# Changing a minibinder against a Tsukamurella protein, step by step

The target was a glyoxalase-like domain-containing protein from Tsukamurella.

Target sequence: MSAGFPLVTVLIRPDDEPRVTASIGDRLDASAALFEFASSPEDPSLLRQWAIEHPGTPPADRRCRVLWARFDEADLQRVAEAAIDVLSPHARGENEAILAGREVRVTPDEFPWYAHVPLWELVDVP

Starting binder sequence: MKDYTKEEFEEMKEFIKDALKKYKKYKEKSNGIEISYEFFKDVLLVEHHSPAFTLAFKEVEEELNQ

The predicted pose of the binder on its target:
């Protein structure tokens, strides 16, 4: 088993974490135990995203959490795609419609997130 | 669809151009983790989840192909 890699930072309620890891595992036909949420510093950008997408609804007990995946790095793209499909299940279809010239109402994400996978840290060289 | 100023739209395009430059550098480094262009684009578009950003990305791609 690989040491794992971070996938995304998510603004999420503790009670929702098992559902998210189970859903990602199901998409990959893999155990939810291969995923782990870890503590992350508070990120104002995720709180701002929440406020924009959910006006009038406080974030409640949501915390910034990093989702780790214990897979080989060769699987990074496949694993990240599954995670993104769980976190933003409508976005890919909505983006395809927008690119095709259709007017689309964007569905807010239940869990604001940002990716580590194509992150500048992976490509950042001094 | 008109929730942005011209300045905001051009800022999105500059961000996208910079992101594409970073992606090209990543591909040149041979770091071992393979990230396809389609995946990179998909992550950026899904992460921003914004009609303005998606249209800005399309415009940048068209400029690079013309």
């Amino acid at each position: 088993m690989s040491a794992g890699f971070p996938l995304v930072t998510v603004l999420i309620r503790p009670d929702d974490e098992p559902r998210v890891t189970a859903s990602i595992g199901d998409r990959l036909d893999a155990s939810a135990a291969l995923f782990e949420f870890a503590s992350s510093p508070e990120d104002p950008s995720l709180l701002r995203q929440w406020a924009i997408e959910h006006p009038g609804t406080p974030p409640a007990d949501r915390r910034c959490r990093v989702l780790w995946a214990r897979f080989d790095e060769a699987d990074l793209q496949r694993v990240a795609e599954a995670a993104i499909d769980v976190l933003s299940p409508h976005a890919r279809g909505e983006n395809e419609a927008i690119l095709a010239g259709r007017e689309v109402r964007v569905t807010p994400d239940e869990f604001p997130w940002y990716a580590h996978v194509p992150l500048w840290e992976l490509v950042d060289v001094p | 669809m008109k929730d942005y100023t011209k300045e905001e739209f051009e800022e999105m395009k500059e961000f996208i151009k910079d992101a594409l430059k970073k992606y090209k550098k990543y591909k040149e480094k041979s770091n071992g983790i393979e990230i396809s262009y389609e995946f990179f684009k998909d992550v950026l578009l899904v992460e921003h989840h914004s009609p303005a950003f998606t249209l800005a990305f399309k415009e940048v791609e068209e400029e690079l192909n013309q």

Every structure and outcome here was predicted by computer, and none was tested in the laboratory.

Step 1. K29F+S36Y put two aromatic rings on the starting binder, the first baseline. K29, in helix 1, had grazed the target's V125, while S36, in the following loop, had hydrogen-bonded to target Q77. The pair was predicted to weaken binding and was dropped. The binder sat differently, with Y36 against target L99 and F29 lacking a lasting partner. Losing the bonds to Q77 may have helped dislodge it, though neither change was tested alone.

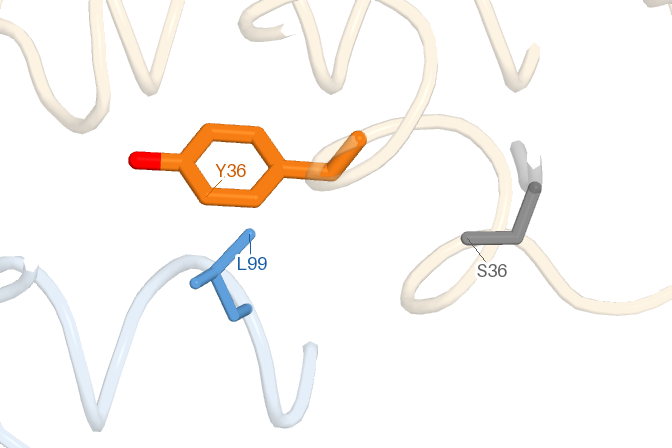
S36Y near target L99, with the old binder laid onto the new pose, the old side chain in gray, the new one in orange and the target's residues in blue. These views use one predicted model apiece and draw its polar contacts as dashes; only those that persist from model to model count as bonds in the text.

Step 2. F39N+H49E altered two contact residues. F39, in binder helix 2, had rested on the target's helical Q77, A80 and E81, and loop residue H49 had touched target A91 and V106 and hydrogen-bonded to E94. Predicted affinity fell sharply, so the baseline stayed. The variant could not be placed reliably. Removing a broad ring, adding a negative charge near E94, or both could have been responsible.

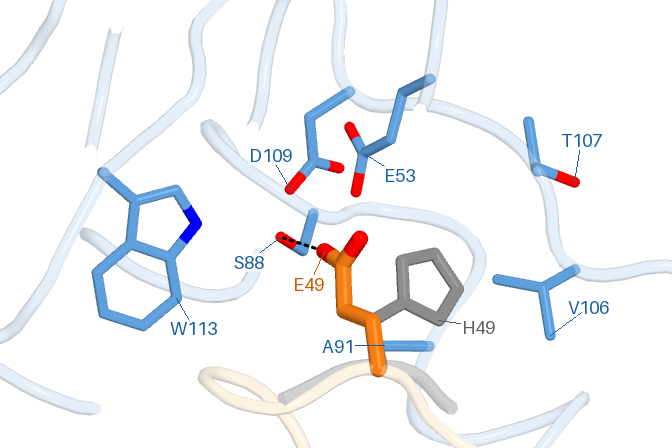
H49E with target residues including E53, A91, V106 and D109.

Step 3. K22V+P51Y replaced a helix 1 lysine that had brushed target V123 and a helix 3 proline that had lain on target I98 and V106. The pair was predicted to be harmless but no help, and was not kept. V22 met target L122, Y51 retained only I98, and the binder's Y26, I35 and F40 reached target L119. The added hydrophobic contact brought no evident advantage.

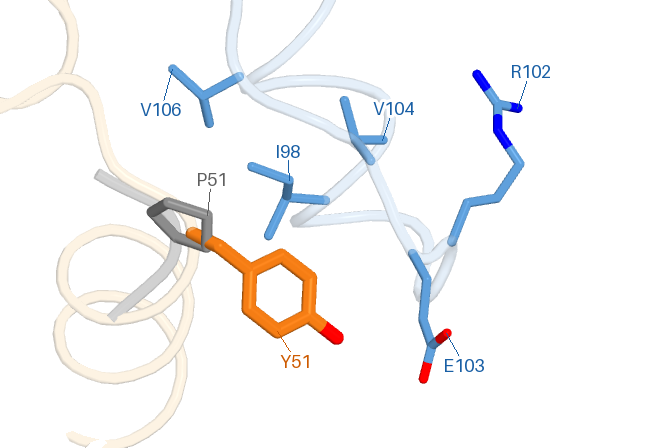
P51Y beside target I98, R102, E103, V104 and V106.

Step 4. V46A trimmed a helix 2 side chain that had sat among the target's I84, A91 and W113. This design was predicted to bind more tightly and became the baseline. A46 touched only W113, binder L45 settled against target N95, and binder H49 traded its contact with target A91 and bond to E94 for a bond to E53. A smaller residue may have let the helix seat more comfortably.

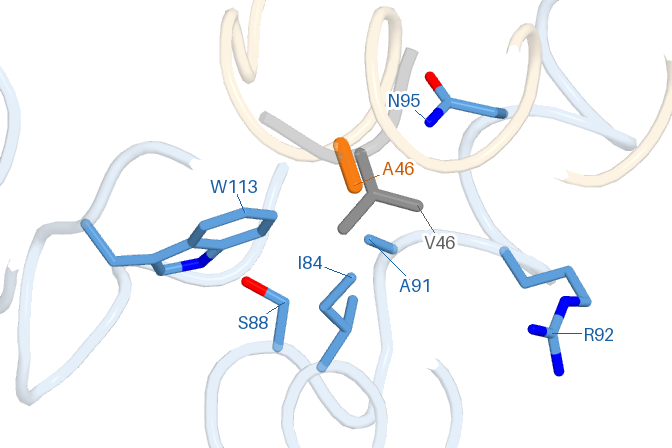
V46A among target residues including I84, A91, N95 and W113.

Step 5. K22T+K25Y replaced two lysines in helix 1. In this baseline K22 had leaned on target L122, while K25 had no regular partner. Predicted affinity was about unchanged, and the lysines stayed. Neither new residue held on to the target, and the binder's Y26 and I33 exchanged some hydrophobic neighbors. Positions 22 and 25 seemed to contribute little.

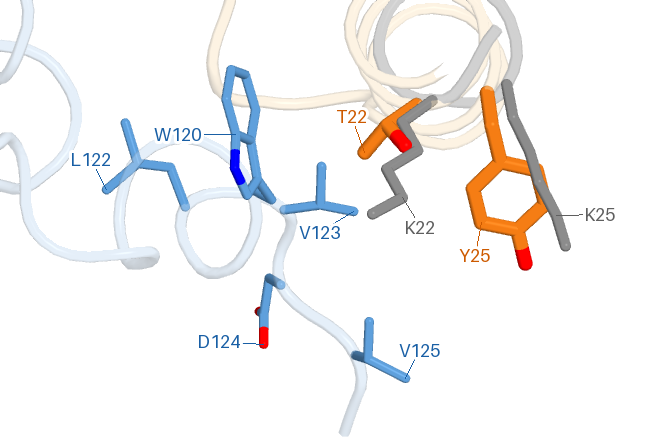
K22T+K25Y near target W120, L122, V123, D124 and V125.

Step 6. M1S+P51F changed the binder's first residue, which had made no lasting contact, and the proline lying on target I98 and V106. The pair was predicted to strengthen binding, and both changes were carried forward. S1 stayed free, while F51 lay against target I98 and E103. The backbone of binder L45 bonded to target N95, and binder H49 returned from target E53 to A91 and E94. A ring covering I98 was a plausible cause, but tyrosine had brought no gain in step 3, and M1S could not be excluded.

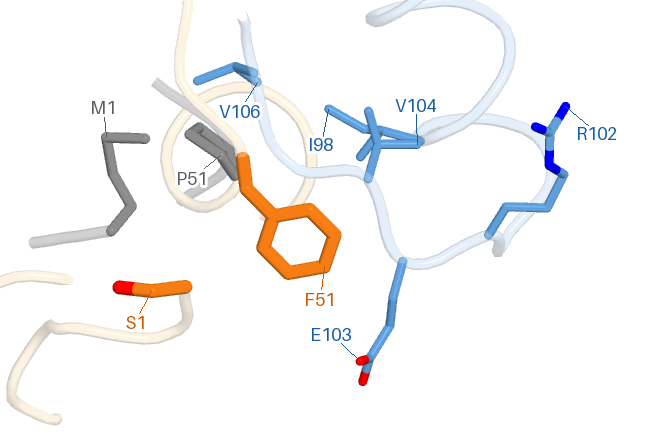
M1S+P51F, with target I98, R102, E103, V104 and V106.

Step 7. H49G+K58E removed one side chain and reversed the charge of another. H49 had touched target A91 and V106 and hydrogen-bonded to E94 and N95, while K58, in helix 3, had lain on target L99 and bonded to its backbone. The variant was predicted to bind far more weakly and was discarded. No dependable binding position emerged. Glycine has no side chain to form bonds, and glutamate cannot ordinarily donate one to a backbone carbonyl, so either change could have hurt.

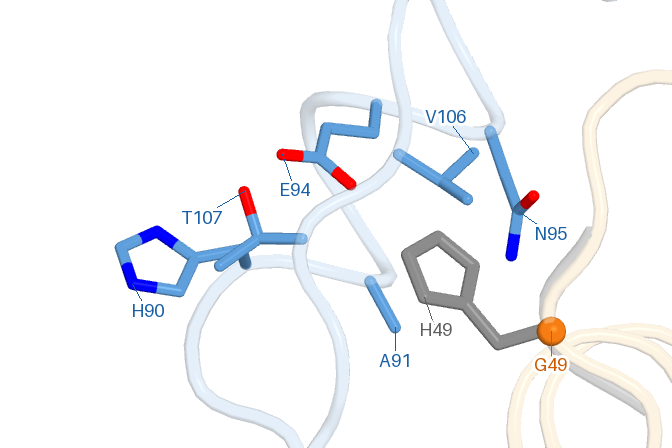
H49G, laid onto the earlier design's pose, near target A91, E94, N95 and V106.

Step 8. F40N put a small amide in place of a helix 2 ring that had pressed against target W120. The change was predicted to be harmful, and F40 was retained. N40 still reached W120, while binder H49 shifted its packing from target E94 to H90. A polar amide probably covered the tryptophan less well than phenylalanine had.

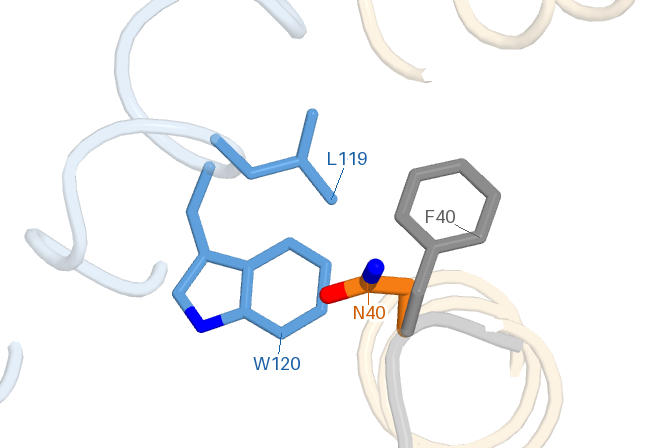
F40N next to target L119 and W120.

Step 9. A46I+F51P enlarged the alanine that had touched target W113 and restored proline where F51 had met target I98 and E103. The design was inferior by the score and was set aside. I46 reached target I84, A91 and R92 as well as W113, and P51 lay on I98 and V106, but the binder lost its bonds from L45 to target N95 and from H49 to E94. Isoleucine may have propped the helix away, although losing the ring could also have mattered.

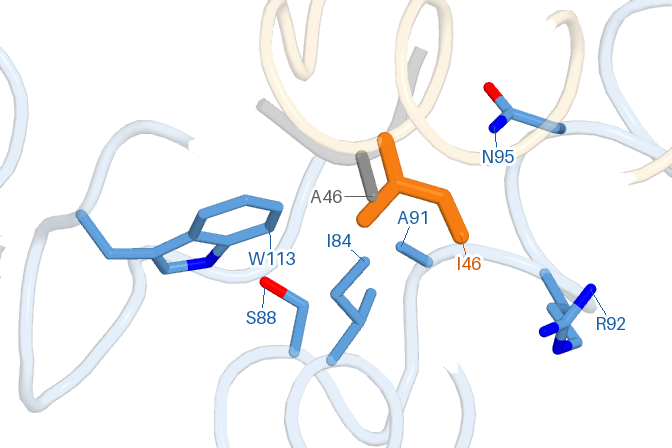
A46I among target residues including I84, A91, R92 and W113.

Step 10. G32F added a ring to the loop between binder helices 1 and 2, where glycine had made no persistent target contact. Predicted affinity fell steeply, and the baseline stood. The binder shifted, with F32 only skimming target E94. Glycine allows backbone bends that other residues resist, and this loop may have needed one.

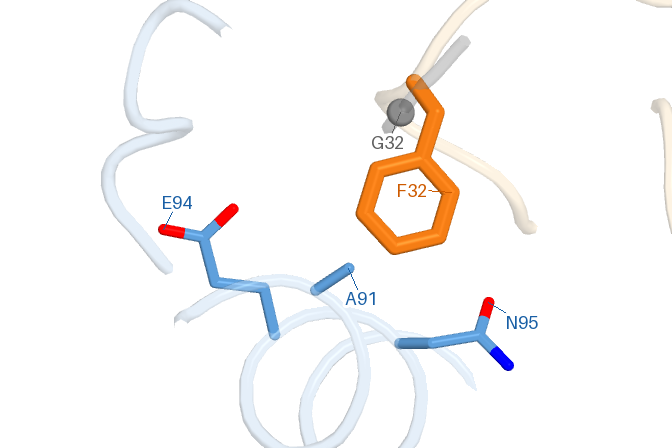
G32F near target A91, E94 and N95, with the old binder laid onto the new pose.

Step 11. S50Q lengthened a residue in the loop before helix 3 that had lightly touched target I98 and V106. The change was predicted to be harmless, without benefit, and was not adopted. Q50 just brushed V106, suggesting a position at the rim of the interface. Binder H49 stopped packing against target E94 and binder K58 lost its bond to target L99, at no apparent cost.

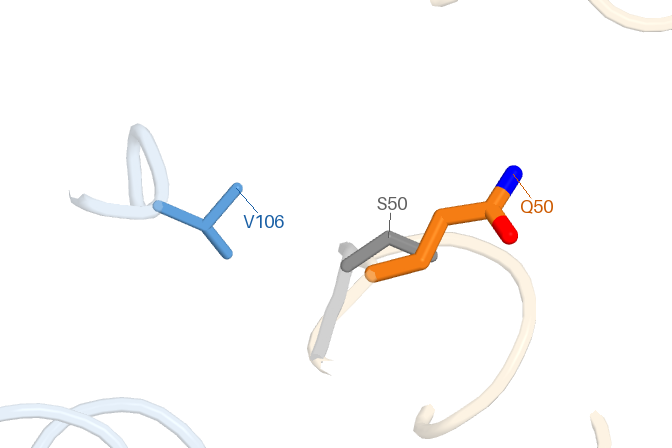
S50Q beside target V106.

Step 12. F39Q replaced the helix 2 ring that had spanned the target's Q77, A80, E81 and L119. It was predicted to weaken binding greatly and was rejected. Q39 gained a hydrogen bond to Q77 but touched none of the others. That bond apparently could not replace broad nonpolar packing, which suggested that F39N alone might have been enough to explain step 2.

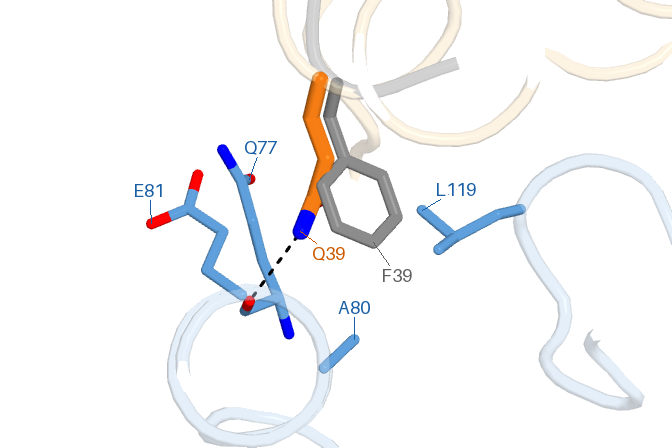
F39Q with target Q77, A80, E81 and L119.

Step 13. S1M+A46I restored methionine at the binder's free first position and again enlarged the alanine facing target W113, this time with F51 present. The design was far inferior by the score, and the baseline held. M1 touched target V104, I46 met I84, A91 and W113, and binder D42 came close to the likewise negative E81 of the target. Crowding and charge repulsion were plausible causes. The result agreed with steps 4 and 9 on a small residue at position 46, though methionine may have shared the blame.

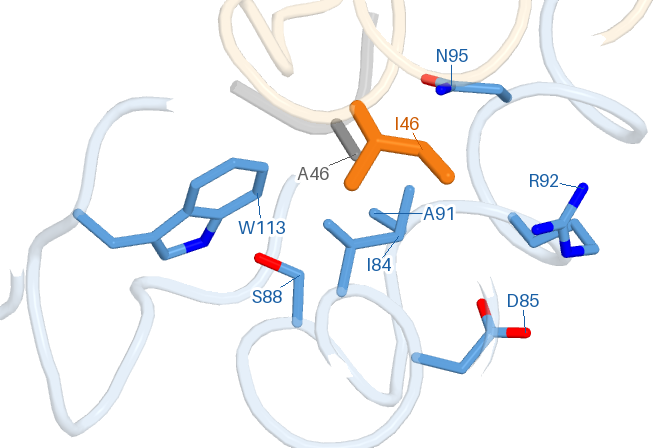
A46I with target residues including I84, D85, A91 and W113.

Step 14. T54D placed an acid in helix 3, where threonine had hydrogen-bonded to target N95 and nestled against I98 and L99. The variant was predicted to bind much more weakly and was dropped. Its position on the target was uncertain. Threonine's hydroxyl and methyl groups probably suited this mixed surface, whereas aspartate's charge would be costly to bury beside hydrophobic residues.

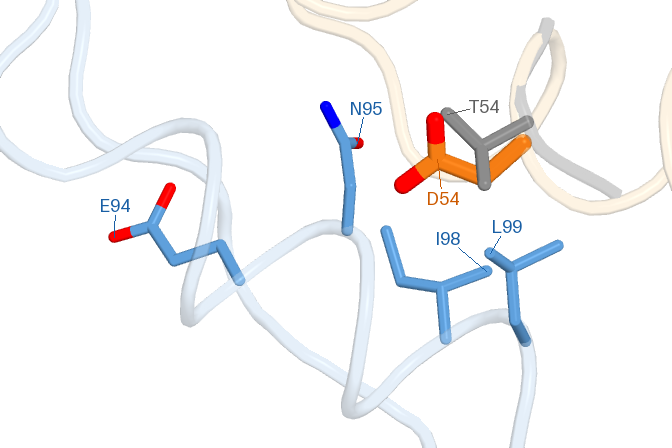
T54D, laid onto the earlier design's pose, with target E94, N95, I98 and L99.

Step 15. L45G removed a helix 2 side chain that had rested on target N95, to which its backbone had also bonded. The change was predicted to be very harmful, so leucine stayed. G45 kept the backbone bond but lost the packing. Binder K58 also lost its bond to target L99, while binder L55 reached I98. Besides leaving a gap, glycine may have destabilized the helix.

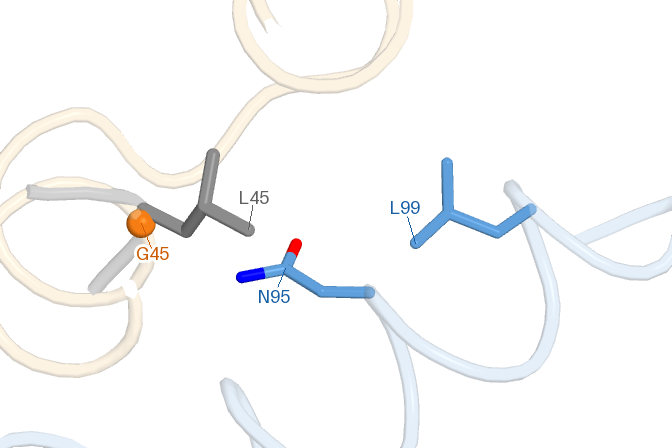
L45G near target N95 and L99.

Step 16. I33P put proline in the loop after helix 1, where isoleucine had touched target E73. Predicted affinity stayed about level, and the baseline was unchanged. P33 met target L76 instead, binder F39 reached target V117, and F40 took over its contact with target L119. The loop seemed to tolerate a rigid residue here.

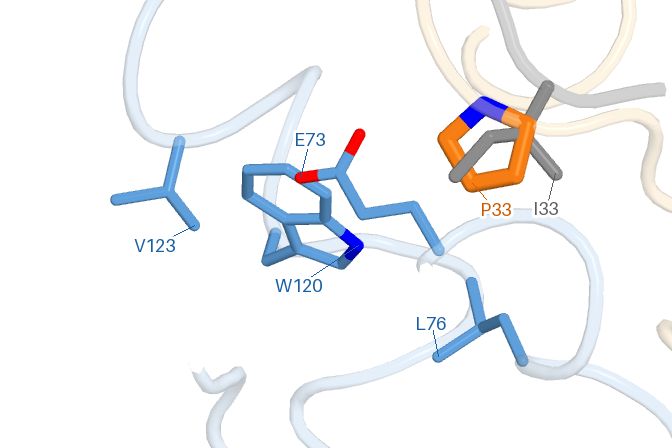
I33P with target E73, L76, W120 and V123.

Step 17. G32W introduced the largest ring system at the loop glycine, which had no stable target partner. It was predicted to weaken binding severely, and glycine was kept. The binder could not be positioned with confidence. As in step 10, the loop probably needed glycine's flexibility or lacked room for a ring, and these two variants could not distinguish those explanations.

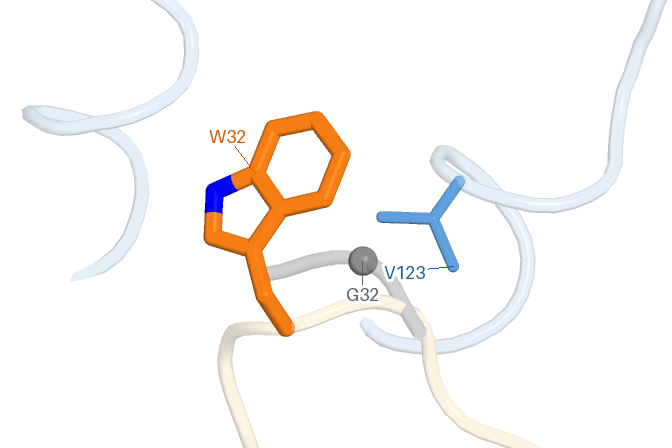
G32W, laid onto the earlier design's pose, near target V123.

Step 18. H49N shortened the loop residue that had lain against target A91, E94 and V106 and hydrogen-bonded to E94 and N95. Predicted affinity rose, and this became the baseline. N49 bonded instead to target E53 and the backbone of T107, while the backbone of binder H48 bonded to target Q49. Binder L45 lost its backbone bond to target N95. Histidine had also reached E53 and T107 in an earlier baseline, so the compact amide may simply have fitted that polar site better.

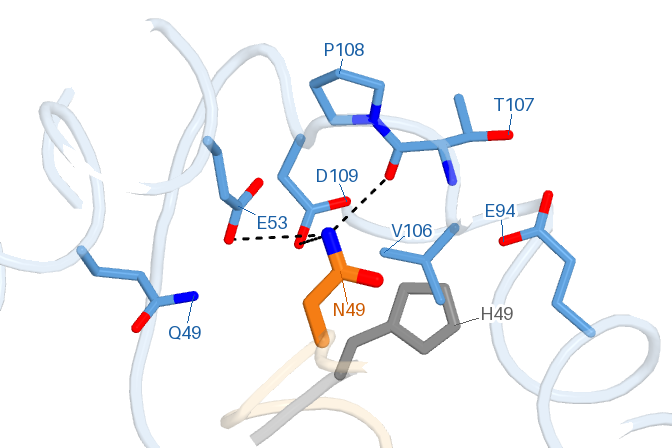
Binder change H49N with target residues including Q49, E53, E94 and T107.

The best design overall came from step 18. It carried M1S+V46A+H49N+P51F, had a confidently modelled interface, and was predicted to bind far more tightly than the starting binder.

Final binder sequence: SKDYTKEEFEEMKEFIKDALKKYKKYKEKSNGIEISYEFFKDVLLAEHNSFAFTLAFKEVEEELNQ

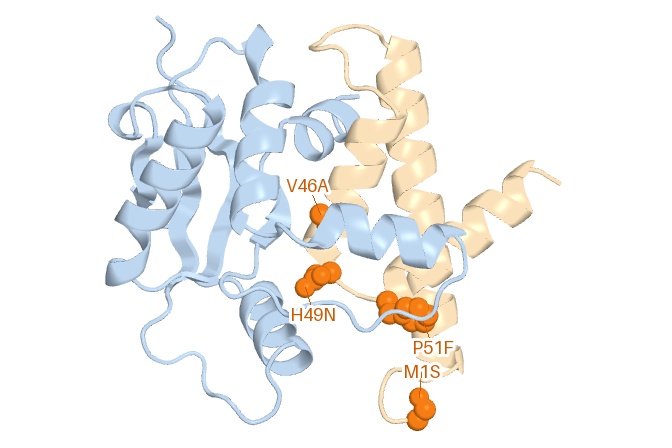
The whole final complex, with the target in pale blue, the binder in pale orange and the side chains of M1S+V46A+H49N+P51F as orange spheres.

For this target, the predictions favored a largely hydrophobic face on binder helix 2: F39 across the target's Q77, A80 and E81, F40 on W120, L45 on N95, and a small alanine at position 46 against W113. Binder V43 and E47 also met W113 but were never varied. Beyond that helix, they favored asparagine at binder position 49, bonding to target E53 and T107, and threonine at 54, against target N95, I98 and L99. Phenylalanine at 51 was favored together with serine at 1, with the credit unresolved.

The predictions argued against polar amides at binder positions 39 and 40, glycine at 45, aspartate at 54, large rings in place of G32 and, less directly, isoleucine at 46. Positions 22, 25, 33 and 50 tolerated the changes tried. Overall, they favored rings on the target's broad packing surfaces, compact side chains where space seemed tight, and uncharged hydrogen-bonding groups at positions 49 and 54.